Substitutions in a minibinder against an MD-2-related lipid-recognition protein

The target is an MD-2-related lipid-recognition domain-containing protein from Cellia, or possibly one domain of it.

Target sequence: MIVHRCLVSLILFELFYSPASIAKIIPILDRVEATFDSKLSNSSFVLDPDKSHNQTRRYYPTFTLSFNTFRTVNEAWLHAKVLMATKKGLPNLPIFDSTVNFCDLLSHPQKYHLVSLVFYEIRRYGPVPKCPVPPGVYSYSKASLKQIQLPSFLSESDFVVEIEGFTGSAREKFCLLKLYGSLKRI

Starting binder sequence: RRERRRRERRRKRREFLRAFRELFAIFLLILLDNHDDGGGPDHIVEALREFFKEMIEMFLEFLYGRRR

All structures and effects on binding described here are computed, not measured, and may be mistaken.

The first mutant changes the binder's Asp37 to Asn and Glu54 to Phe, and the modelled interaction gets weaker. In the starting design, Asp37 on helix 1 forms a salt bridge with target Lys87, while Glu54 on helix 2 rests against target Pro151. The mutant cannot be placed reliably, so its contacts are unknown, and the starting design remains the incumbent.

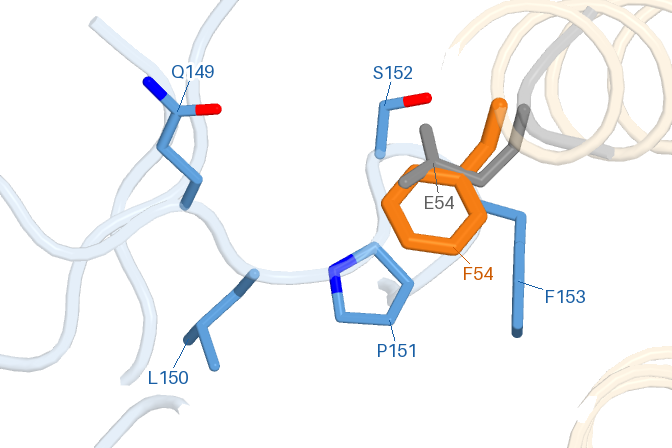
Glu54 to Phe beside target Pro151, Ser152 and Phe153, with the old side chain gray, the new one orange and target residues blue. Each close-up shows one of several predicted models, with close polar atoms joined by dashes; only those that persist from model to model count as bonds in the text.

Pairing Asp37 to Asn with Glu61 to Asp leaves the modelled interaction about as strong as before. Asn37 still touches target Lys87, though without the salt bridge, and binder Asp33 loses target Thr86. Position 61 has no lasting contact in either form. The charge at 37 thus seems dispensable, but the mutant is not kept.

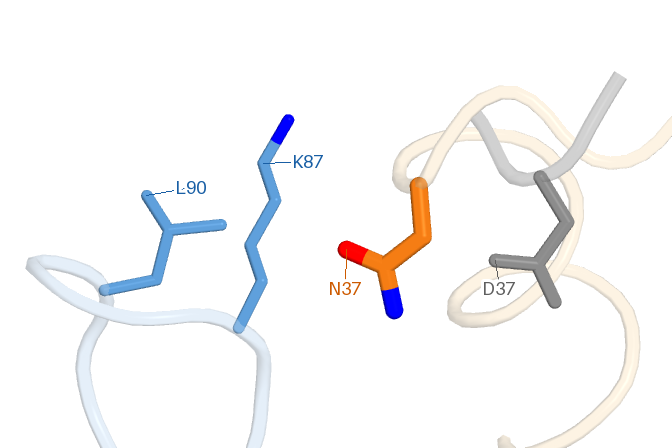
Asp37 to Asn near target Lys87 and Leu90.

With Asp37 to Glu and Phe51 to Val, the modelled interaction gets much weaker. No dependable pose emerges. Glutamate retains the charge that pairs with target Lys87, whereas valine removes the ring that helix 2 lays against target Phe153. The lost aromatic contact is the likelier cause, although it is not tested alone.

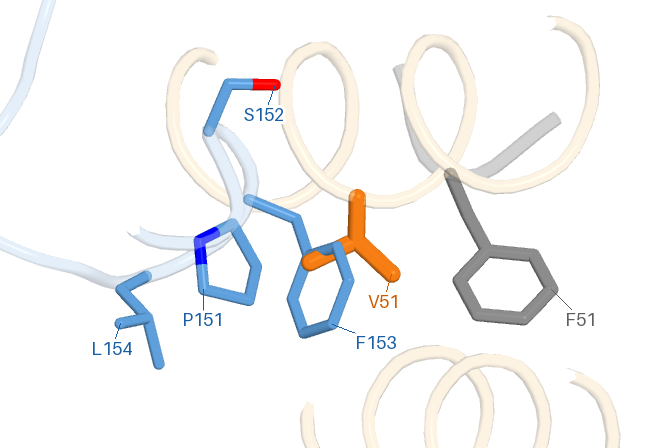
Phe51 to Val beside target Pro151 through Leu154.

The next mutant combines Asp37 to Asn, Glu57 to Gly and Met58 to Leu, and the modelled interaction gets stronger. Asn37 again trades its salt bridge for simple contact with target Lys87, and binder Asp33 again leaves target Thr86. On helix 2, Gly57 gives up the glutamate's contact with target Phe13, and Leu58 grazes target His113 as methionine does. These contacts do not explain the gain. All three substitutions pass into the new incumbent.

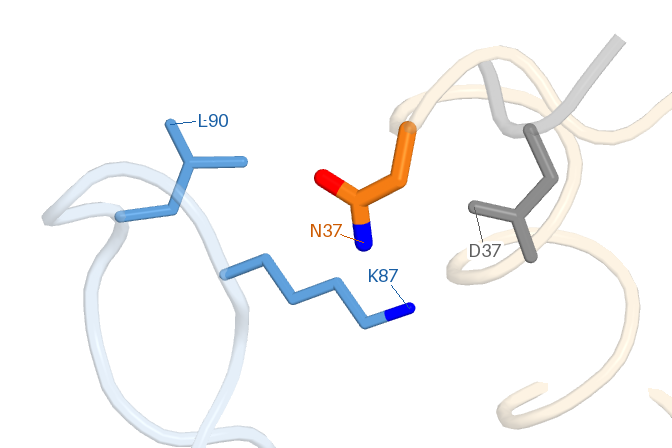
Asp37 to Asn with target Lys87 and Leu90.

Changing Ala19 to Glu and Glu50 to Asp makes the modelled interaction far weaker. In the incumbent, Ala19 on helix 1 sits against target His113, while Glu50 on helix 2 hydrogen-bonds to target Ser152 and touches the adjacent Phe153. The mutant's placement is uncertain, but glutamate may crowd the first site, and the shorter aspartate may fall short of the second.

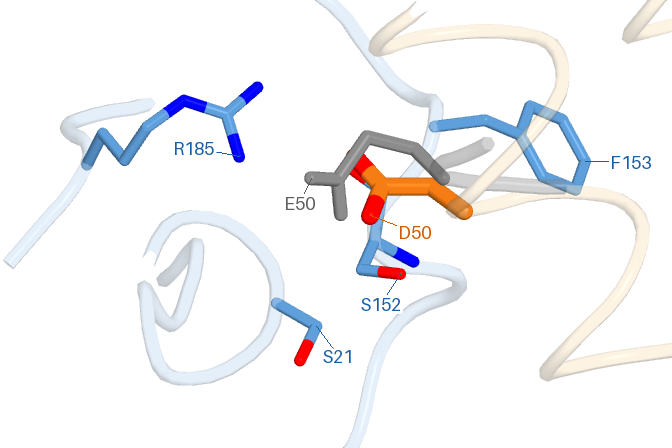
Glu50 to Asp near target Ser152 and Phe153.

Glu50 to Asn, Phe52 to Ile and Glu54 to Phe together weaken the modelled interaction. Binder Phe52 has no stable partner on the target, but both glutamates engage the target loop from Pro151 to Phe153, each with a hydrogen bond to Ser152, in Glu54's case to its backbone. Disturbing these bonds is a plausible cause, though there is no trustworthy mutant pose to confirm it.

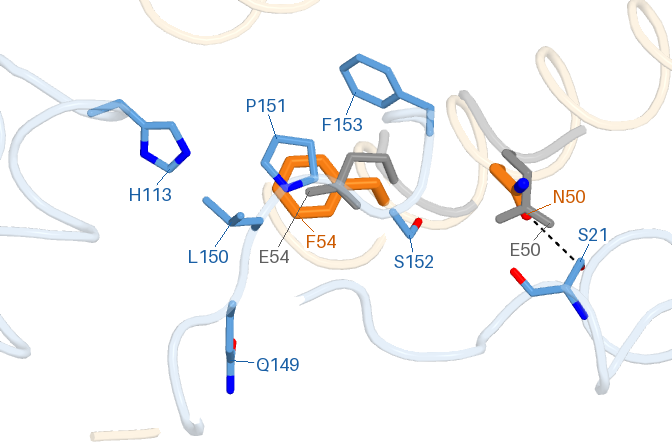
Glu54 to Phe and Glu50 to Asn beside target Pro151, Ser152 and Phe153.

When Ala19 to Glu comes with Lys53 to Arg, the modelled interaction gets much weaker. The binder finds no clear position. Its Lys53 has no persistent contact in this incumbent, and arginine keeps the charge. Suspicion falls on Glu19, now shared by two large losses, which puts a long, charged side chain where a methyl group meets target His113.

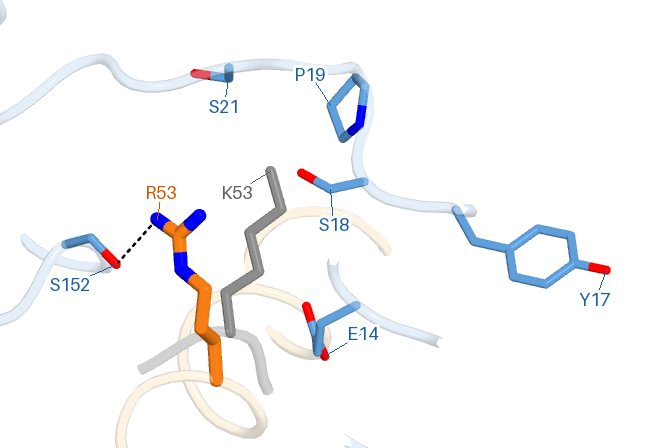
Lys53 to Arg near target Glu14, Tyr17, Ser18 and Ser21.

A mutant carrying Glu15 to Lys, Arg49 to Trp and Lys53 to Gln has a far weaker modelled interaction. Beforehand, binder Glu15 leans on target Gln110, and binder Arg49 just brushes target Ser18. Every substitution alters a charge, and tryptophan adds bulk, but with the new complex unresolved their effects cannot be separated.

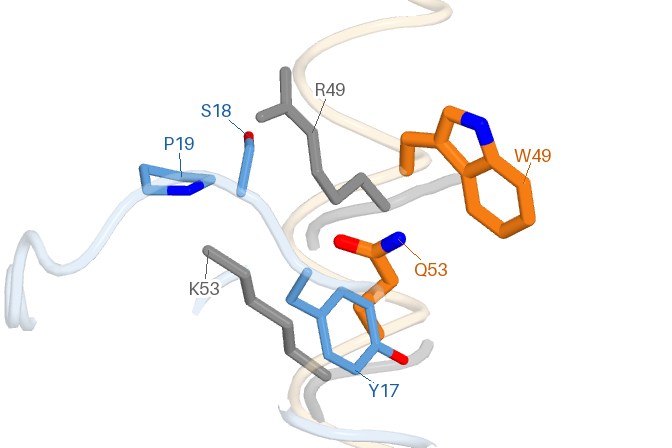
Lys53 to Gln and Arg49 to Trp near target Tyr17, Ser18 and Pro19.

After Phe27 to Tyr, Glu50 to Met and Phe59 to Leu, the modelled interaction is weaker. Tyr27 keeps the contact between helix 1 and target Phe153, and position 59 stays out of the interface. Met50 still lies against target Ser152 and Phe153 but lacks the glutamate's hydrogen bond. That loss may matter even though binder Glu54 gains a bond to the same serine, and the added tyrosine hydroxyl could also carry a cost.

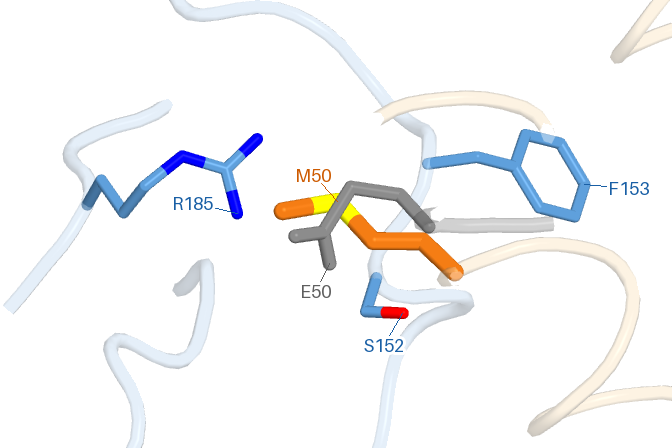
Glu50 to Met beside target Ser152, Phe153 and Arg185.

Ile26 to Leu and Asp33 to Val, both on helix 1, make the modelled interaction much stronger. Isoleucine reaches target Ile95 and Phe153. Leucine, which branches farther from the backbone, keeps both and adds target Leu114 and Leu154. Val33 meets target Leu93 as aspartate does, but offers this strand residue a nonpolar partner.

Nearby, binder Glu22 gains contact with target His113 and a hydrogen bond to its backbone, and binder Ile30 reaches target Ile95. Binder Leu29 and Arg67 lose target Leu93 and Gln110, respectively. A closer hydrophobic fit probably underlies the gain, though neither substitution can claim it alone. This mutant becomes the incumbent.

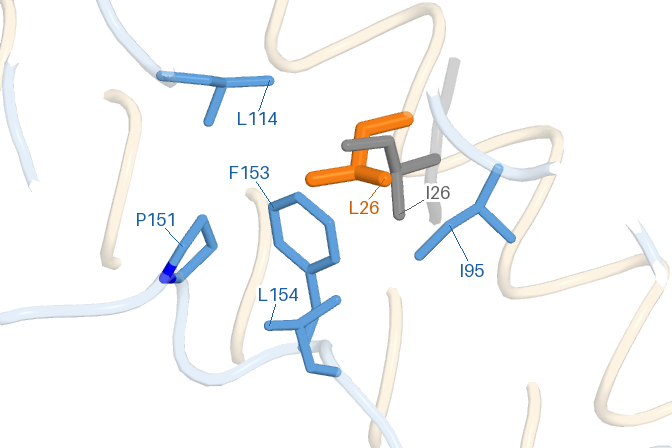
Ile26 to Leu among target Ile95, Leu114, Phe153 and Leu154.

Introducing Asn37 to Tyr and Glu50 to Tyr greatly weakens the modelled interaction. The incumbent's Asn37 touches target Thr86 and hydrogen-bonds to the backbone of target Lys87, while its Glu50 bonds to target Ser152. The mutant has no credible pose. Its large rings may be unable to reproduce these polar contacts with the two loops.

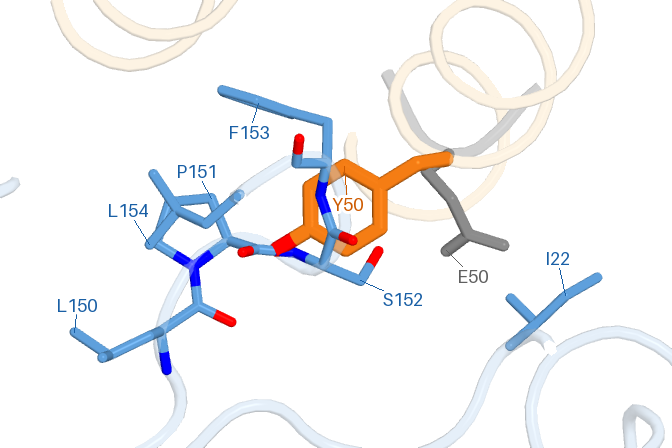
Glu50 to Tyr near target Ile22, Ser152 and Phe153.

With Ala19 to Tyr, Leu26 to Asp and Glu54 to Asn, the modelled interaction becomes far weaker. The new contacts cannot be assigned, but each change has a possible cost. Tyrosine adds bulk against target His113, aspartate brings charge into the nonpolar patch of target Ile95, Leu114, Phe153 and Leu154, and asparagine shortens the side chain lying across target Pro151 and Phe153.

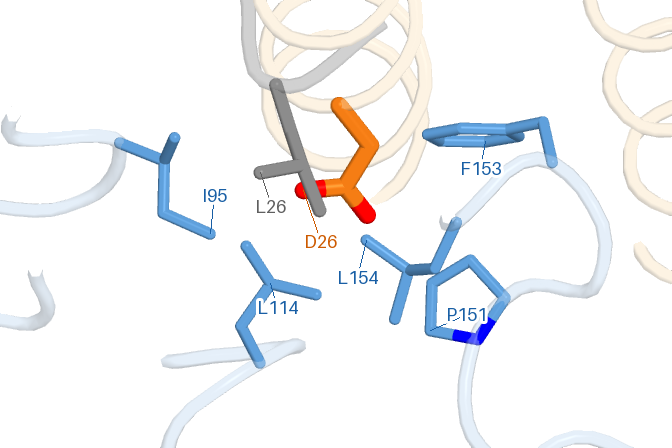
Leu26 to Asp among target Ile95, Leu114, Phe153 and Leu154.

Combining Ile30 to Phe with Glu46 to Val gives a weaker modelled interaction. Ile30 fits against target Ile95, Phe153 and Leu154. The larger ring loses Phe153 and extends to target Met84, Ser155 and Leu183. Val46 gains a glancing contact with target Ile22, while binder Asn37 slips off target Thr86. Reaching more residues is no guarantee of a better fit, and the ring may disturb how helix 1 is seated.

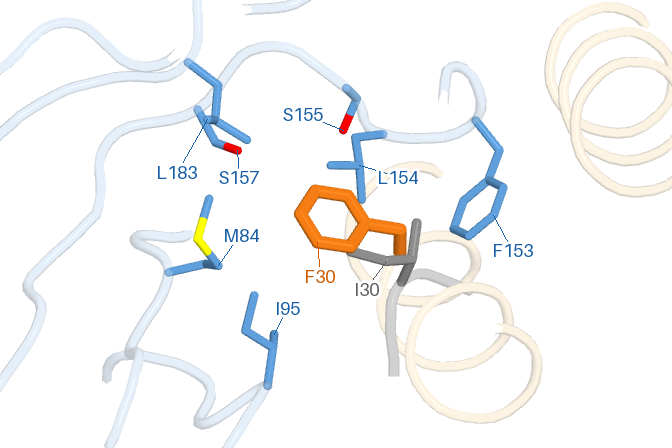
Ile30 to Phe among target Met84, Ile95, Phe153, Leu154, Ser155 and Leu183.

Following Ala25 to Glu and Asp36 to Val, the modelled interaction gets stronger. Both lie on helix 1, but position 25 has no regular target contact before or after. Val36 keeps the aspartate's contact with target Thr86 and adds target Leu93. Extending the helix's nonpolar face is the likeliest explanation, although Glu25 may contribute. Both substitutions join the incumbent.

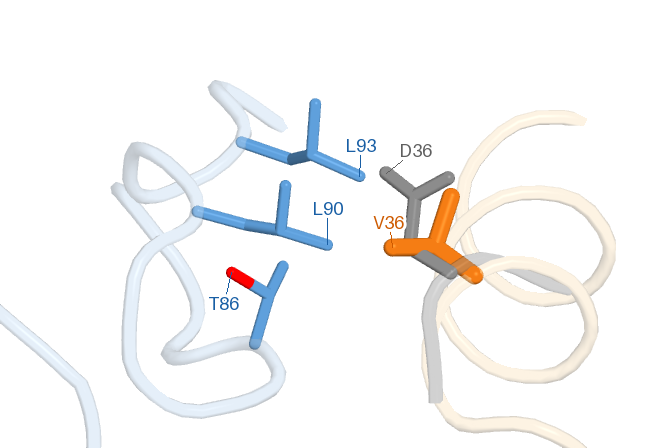
Asp36 to Val beside target Thr86, Leu90 and Leu93.

Asn37 to Met, Arg49 to Phe and Lys53 to Gln leave the modelled interaction much weaker. In this incumbent, Arg49 and Lys53 both lie against target Leu15, and Lys53 hydrogen-bonds to target Ser21. Methionine cannot replace the amide of Asn37 in bonding to the backbone of target Lys87. Lost polar contacts may be responsible, but the mutant's pose is too uncertain to tell.

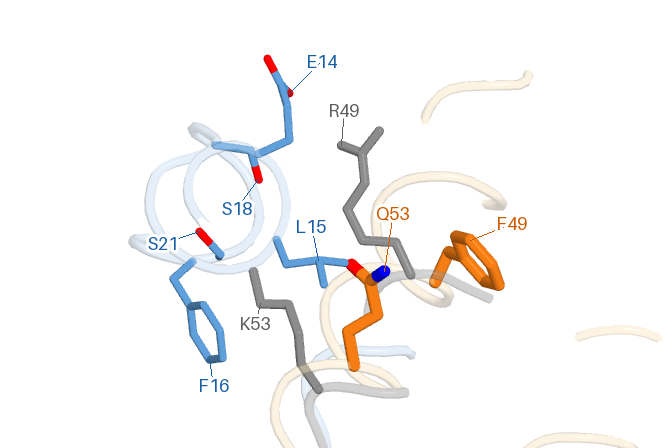
Lys53 to Gln and Arg49 to Phe near target Leu15, Ser18 and Ser21.

In a mutant with Leu31 to Ala and Glu54 to Phe, the modelled interaction gets far weaker. Position 31 has no firm target contact in either form. Phe54 keeps target Pro151 but loses target Phe153. On helix 1, Leu23 gains target Leu114, yet Glu15 parts from target Gln110, and Glu22 loses both its contact and its backbone hydrogen bond with target His113. Every mutant containing Phe54 is predicted to be weaker, which suggests that the ring suits this loop poorly, though it never appears alone.

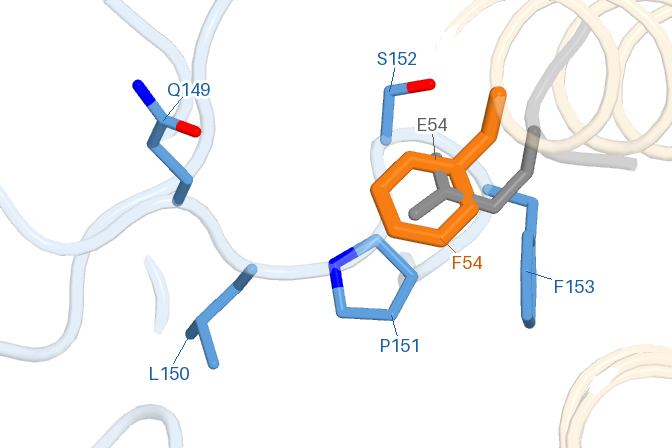
Glu54 to Phe beside target Gln149 through Phe153.

The best design overall carries Ala25 to Glu, Ile26 to Leu, Asp33 to Val, Asp36 to Val, Asp37 to Asn, Glu57 to Gly and Met58 to Leu. Its modelled interaction is much stronger than that of the starting design, and its interface is predicted with confidence.

Final binder sequence: RRERRRRERRRKRREFLRAFRELFELFLLILLVNHVNGGGPDHIVEALREFFKEMIGLFLEFLYGRRR

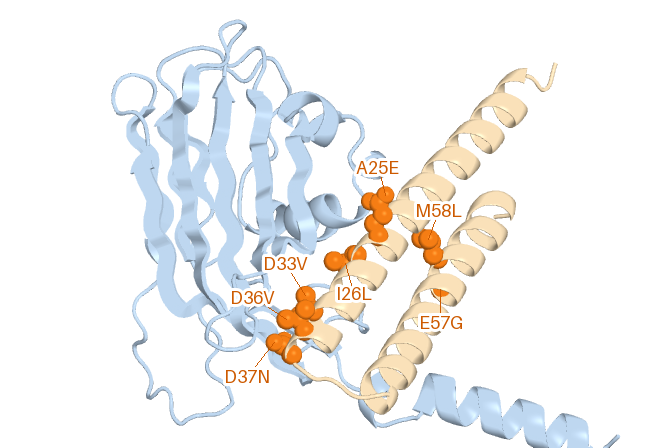
The whole final complex, with the target pale blue, the binder pale orange and the side chains that differ from the start as orange spheres.

Against this target, the predictions favor a continuous nonpolar face on binder helix 1. Leu26 and Ile30 cover target Ile95, Phe153 and Leu154, while binder Leu23, Phe27 and, from helix 2, Phe51 also gather around Phe153. Near target Leu93, designs with valine at binder positions 33 and 36 are preferred to those with aspartate.

Around this core, they favor a small residue at binder position 19 and polar side chains that reach their partners. Binder Glu15 meets target Gln110, and binder Glu22 and Asn37 bond to the target backbone at His113 and Lys87, respectively. On helix 2, Glu50 and Glu54 line the target loop around Ser152, while Arg49 and Lys53 rest on target Leu15.

The predictions argue against bulk or charge at binder position 19, charge at 26, a small side chain at 51, replacement of Glu50, and aromatic rings at 30, 37, 49 or 54. Because every mutant carries several substitutions, each of these preferences remains an inference.